Design review of a minibinder against a putative pre-16S rRNA nuclease

The target was a bacterial putative pre-16S rRNA nuclease: MSVETERTYLGIDYGSRRIGVAKSDPTGLIASALTTLEVRSWRQAIGRLRELIAEYAPRGVVVGYPLHASGEPSAKCEEVEHFIGKLSEVYDGPVYRMDERYSSEEAQQVIHAHGKKAGRDKKRIDRLAAVIILQRFLDERRQS

The starting minibinder was: MSPLEMLLRIDFKRLARLKRFMERRAREKRGRGESSAEEEAIVARIEQTMRDSFKEVLGDKPFDYSFLNQ

All structures and binding outcomes described here were computed, and none came from an assay.

Round 1 tested Glu56→Leu in binder helix 2, and the verdict was a predicted loss of binding. Neither version could be placed on the target with confidence, so no contacts explained the drop. The starting design remained the parent, the best design so far and the basis for the next mutation.

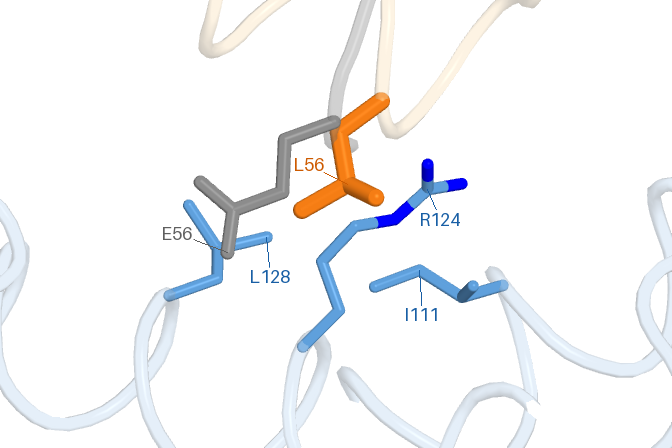
Glu56→Leu near target Ile111, Arg124 and Leu128, with the parent laid onto the variant's pose, the old side chain gray, the new one orange and target residues blue. Only one of the repeated predictions is pictured each time, with dashes for its possible hydrogen bonds; the description keeps to bonds found in a majority of the models.

Round 2 made Arg45→Phe in helix 2, and predicted binding went down. Exchanging a positive charge for an aromatic ring left the binder's placement uncertain, with no structural explanation available. The mutation was dropped.

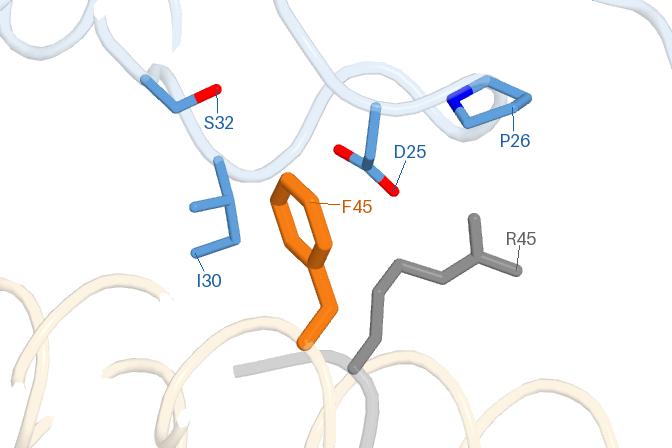
Arg45→Phe with target Asp25, Pro26, Ile30 and Ser32.

In round 3, with Glu39→Asp in helix 2, the binder was predicted to far outperform the parent. It now had a credible position on the target, although Asp39, equally charged but one methylene shorter, made no consistent contact there. The benefit may have been indirect, perhaps through the binder's own conformation. This variant became the parent.

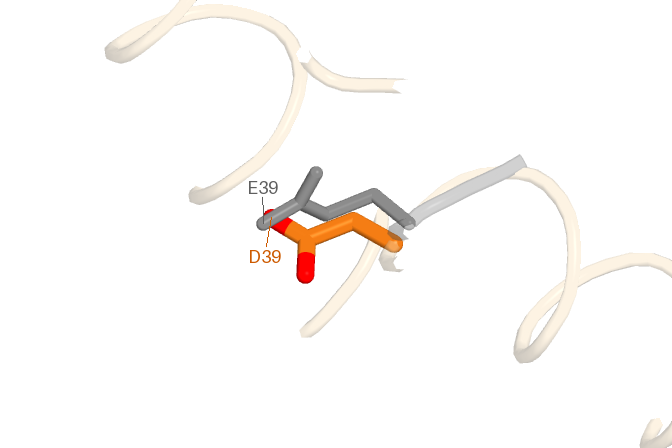
Glu39→Asp, with no target residue close enough to draw.

Against that parent, round 4's Ile10→Asn variant ranked far lower for predicted binding. Ile10, in helix 1, had rested against target Glu106, Ala107 and Ile132, and with asparagine the binder no longer docked reliably. A polar amide probably could not replace that hydrophobic packing, and Ile10 stayed.

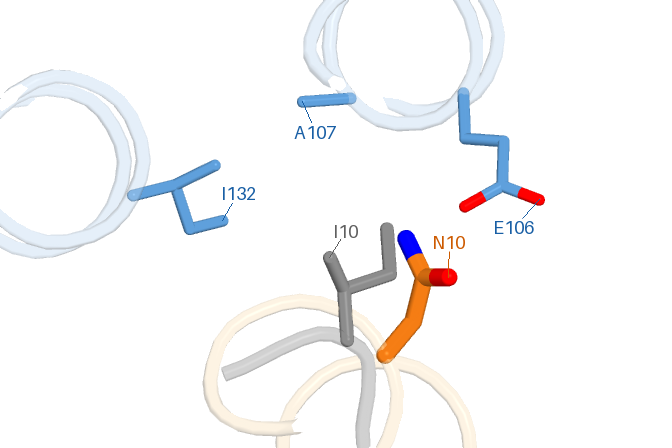
Ile10→Asn, laid onto the parent's pose, with target Glu106, Ala107 and Ile132.

For Phe21→His in round 5, the modelled strength of binding shrank. Both rings only grazed target Arg142 from helix 1, so the contacts did not explain why the smaller, more polar histidine did worse. Phe21 was kept.

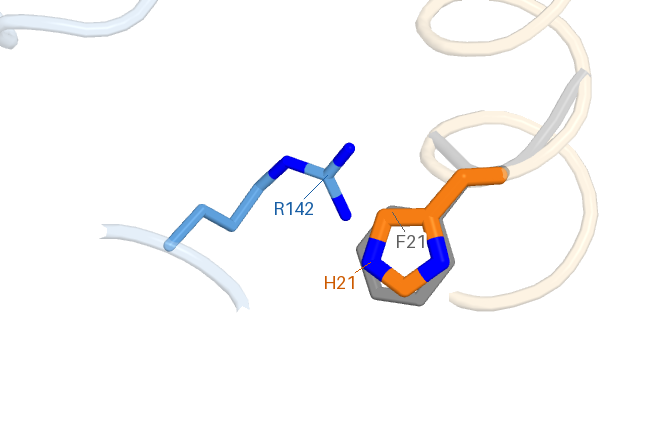
Phe21→His beside target Arg142.

Round 6 introduced Leu7→Glu in helix 1, giving what was expected to be a far worse binder. Leu7 had nestled among target Val110, Ile125, Leu128 and Ile132, whereas the variant had no dependable placement. The likely cause was the cost of burying a carboxylate in a hydrophobic patch. The parent stood.

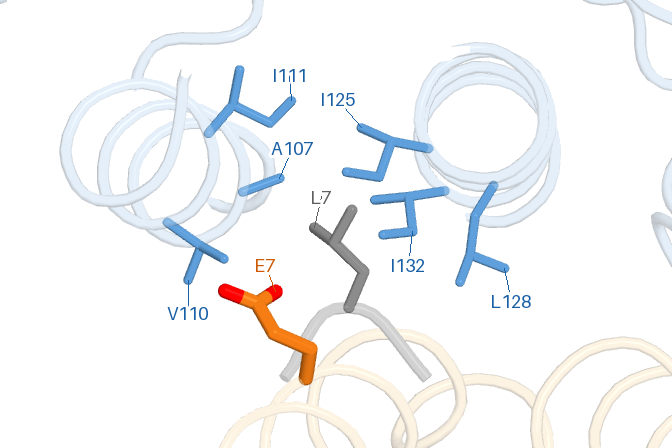
Leu7→Glu, laid onto the parent's pose, with target Ala107, Val110, Ile111, Ile125, Leu128 and Ile132.

Round 7 tested Asp11→Tyr in helix 1, and the verdict was a large predicted gain. Asp11 had only brushed target Leu128, Val131, Ile132 and Gln135. Tyr11 lay against target Val131 and hydrogen-bonded to the backbone of target Ala31. Its ring probably suited this largely nonpolar surface better than a short acid, while also reaching a polar partner.

Elsewhere, binder Pro3, Leu7 and Val57 gained packing against target Val110, Ile111 and Leu128 respectively, and binder Ile10 lost its contact with target Glu106. The new parent carried both Asp39 and Tyr11.

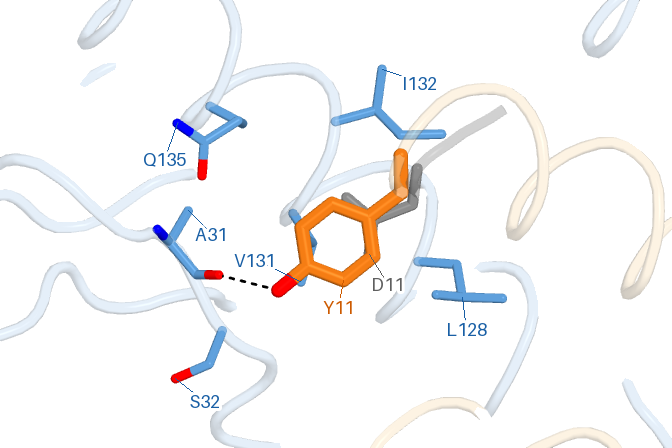
Asp11→Tyr with target Ala31, Ser32, Leu128, Val131, Ile132 and Gln135.

Round 8 made Asn69→Ala in helix 3, and predicted binding stayed about level. Neither residue engaged the target consistently, which fitted the lack of effect. The mutation was not carried forward.

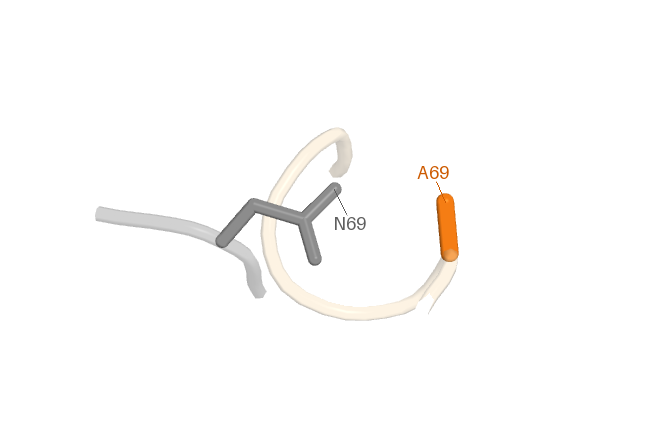
Asn69→Ala, with the parent laid onto the variant's pose and no target residue near enough to show.

In round 9, with Gly31→Ala in helix 1, the binder roughly matched the parent in predicted binding. The position had no lasting target contact with or without the methyl group. Binder Pro3 lost its packing against target Val110 at no apparent cost, and the parent was retained.

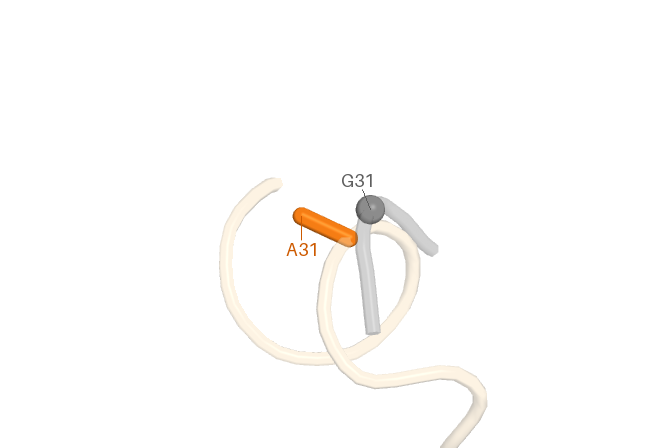
Binder Gly31→Ala, with no target residue within drawing range.

Compared with the parent, round 10's Arg14→Met variant ranked about equally for predicted binding. Both side chains reached from helix 1 to lie against target Gln135 and Arg136. Methionine gave up a salt bridge to target Asp139 but also removed a positive charge close to target Arg136, and the two effects may have cancelled. Arg14 stayed.

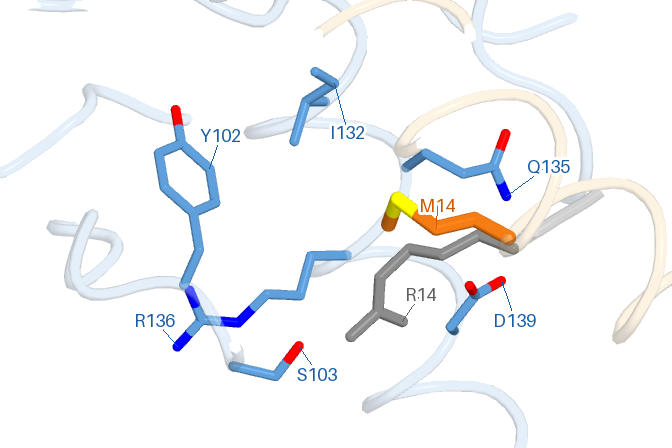
Arg14→Met with target Tyr102, Ser103, Ile132, Gln135, Arg136 and Asp139.

For Thr49→Ala in round 11, the computed strength of binding held about steady. Thr49, in helix 2, had leaned on target Ile30, which alanine scarcely reached. Binder Pro3 and Leu7 traded their respective contacts with target Val110 and Ile111 for target Ala113, binder Met6 met target His112, and binder Arg45 lost packing against target Asp25. These gains and losses possibly balanced, and the parent was unchanged.

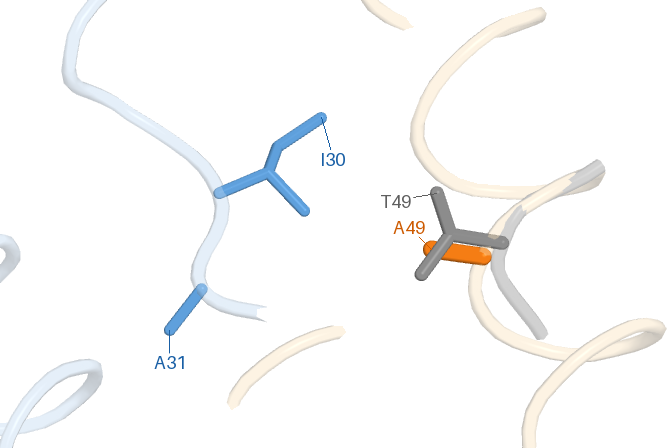
Thr49→Ala beside target Ile30 and Ala31.

Round 12 introduced Leu15→His in helix 1, and the prediction was a far worse binder. Leu15 had only lightly touched target Ile30 and Gln135. His15 pressed against that glutamine and hydrogen-bonded both to it and to the backbone of target Ala31, while binder Tyr11 lost its own bond to that backbone.

Binder Tyr11 and Met22 gained packing against target Leu128 and Leu29 respectively. Binder Pro3 and Leu7 lost target Val110 and Ile111, as they had without net harm in round 11. Histidine may therefore have hurt by displacing the tyrosine's bond or by partly burying a polar ring. Leu15 was kept.

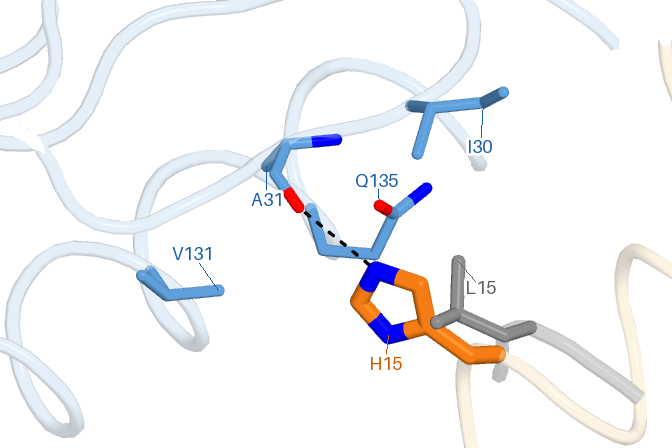
Leu15→His with target Ile30, Ala31, Val131 and Gln135.

Round 13 tested Leu4→Pro, and the predicted effect was about neutral. Proline preserved the packing against target Asp121, Arg124 and Ile125, probably because it sat at the start of helix 1, where its missing backbone NH matters little. Binder Pro3 shifted from target Val110 to Ile125, and binder Tyr11 gained packing against target Ala31. Binder Leu7 lost target Ile111, and binder Val57 lost its backbone hydrogen bond to target Arg124. The parent stood.

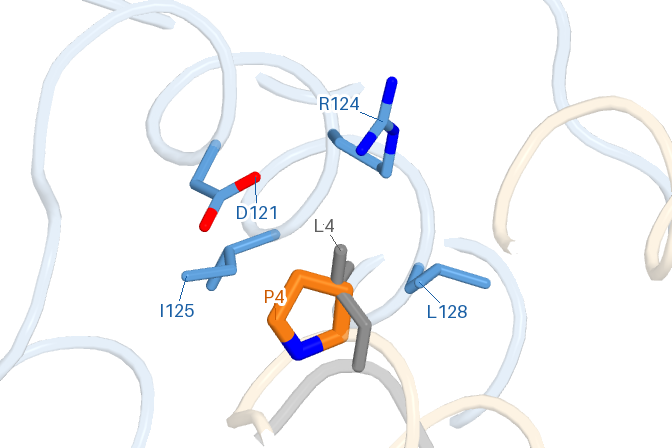
Leu4→Pro with target Asp121, Arg124, Ile125 and Leu128.

Round 14 made Phe21→Tyr in helix 1, and predicted binding hardly moved. In this parent Phe21 rested against target Arg142, and tyrosine did the same. Taken with the histidine result on an earlier parent, this suggested a preference for a six-membered ring, with a hydroxyl tolerated. The mutation was not adopted.

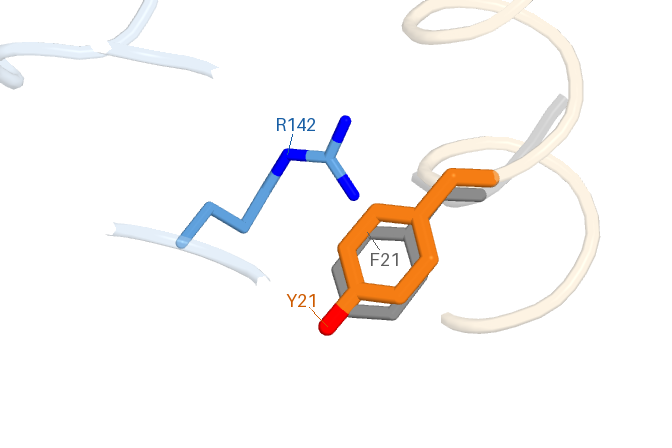
Phe21→Tyr beside target Arg142.

In round 15, with Arg45→Phe tried on the current parent, the binder was again predicted to underperform. Both side chains reached target Asp25 and Ile30 from helix 2, but only arginine formed a salt bridge with the aspartate. Losing that pairing was the likeliest cause, since the other lost contact, binder Pro3 with target Val110, had also vanished in neutral rounds. Arg45 stayed.

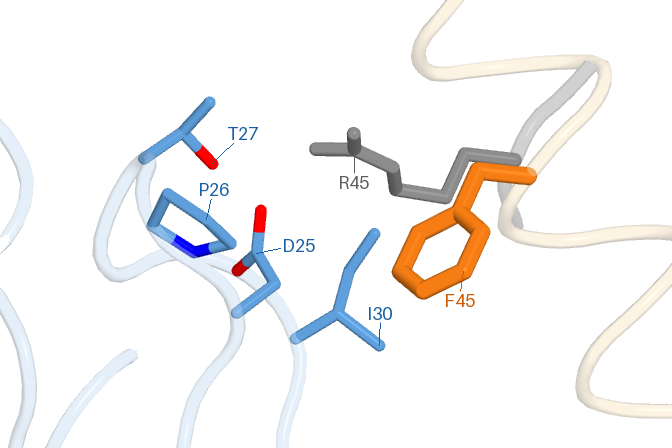
Arg45→Phe with target Asp25, Pro26, Thr27 and Ile30.

Set against the parent, round 16's Phe54→Lys variant ranked higher for predicted binding. Neither residue at this helix 2 position held a contact with the target. Binder Ile10 regained target Glu106, and binder Leu7 lost target Ile111. The contacts did not clearly explain the gain, which was presumably indirect. The mutation was kept.

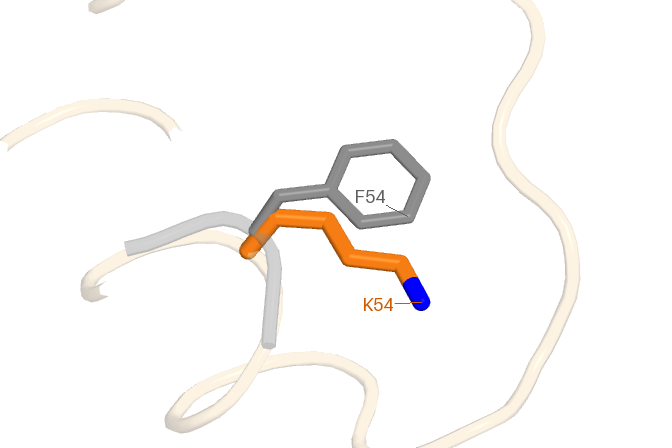
Phe54→Lys, with no target residue close enough to draw.

The best design combined Glu39→Asp, Asp11→Tyr and Phe54→Lys. It ranked far above the start for predicted binding and had a confidently modelled interface.

Its sequence was: MSPLEMLLRIYFKRLARLKRFMERRAREKRGRGESSAEDEAIVARIEQTMRDSKKEVLGDKPFDYSFLNQ

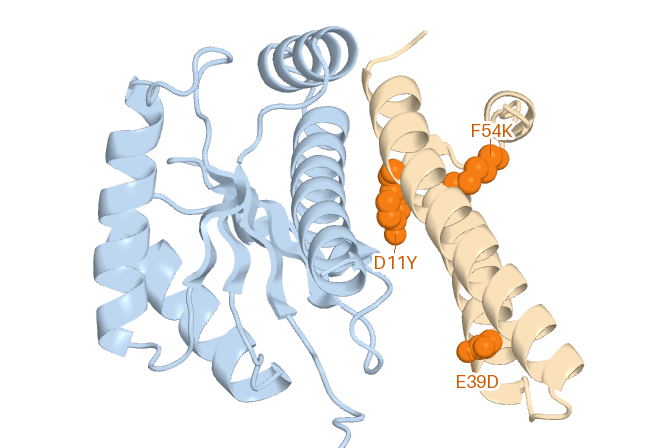
The whole final complex, with the target pale blue, the binder pale orange and the side chains of binder Tyr11, Asp39 and Lys54 as orange spheres.

Overall, the predictions favored hydrophobic side chains on helix 1 covering the target's nonpolar helical surface. Binder Leu7 sat among target Val110, Ile125, Leu128 and Ile132, and binder Ile10 against target Glu106 and Ile132. At position 11 they favored tyrosine, which both covered target Val131 and bonded to the target's Ala31 backbone. On either side, binder Leu4 met target Asp121, Arg124 and Ile125, binder Leu18 met target Leu29 and Arg142, and binder Phe21 shared that arginine. Proline was tolerated at position 4, methionine at 14 and tyrosine at 21.

On helix 2, the predictions favored a positive charge at position 45, opposite target Asp25. Binder Ile42, Ile46 and Thr49 covered the target loop at Leu29 and Ile30, though alanine was tolerated at 49. Binder Glu56 formed a salt bridge with target Arg127, and binder Val57 engaged target Arg124 and Leu128. Positions 18, 42, 46 and 57 were never varied, and 56 only while the placement was uncertain.

Away from the contacts, the predictions favored keeping binder Asp39 and Lys54. They disfavored a charge at position 7, a polar amide at 10, histidine at 15 or 21, and the hydrophobic replacements tried at 45 and 56.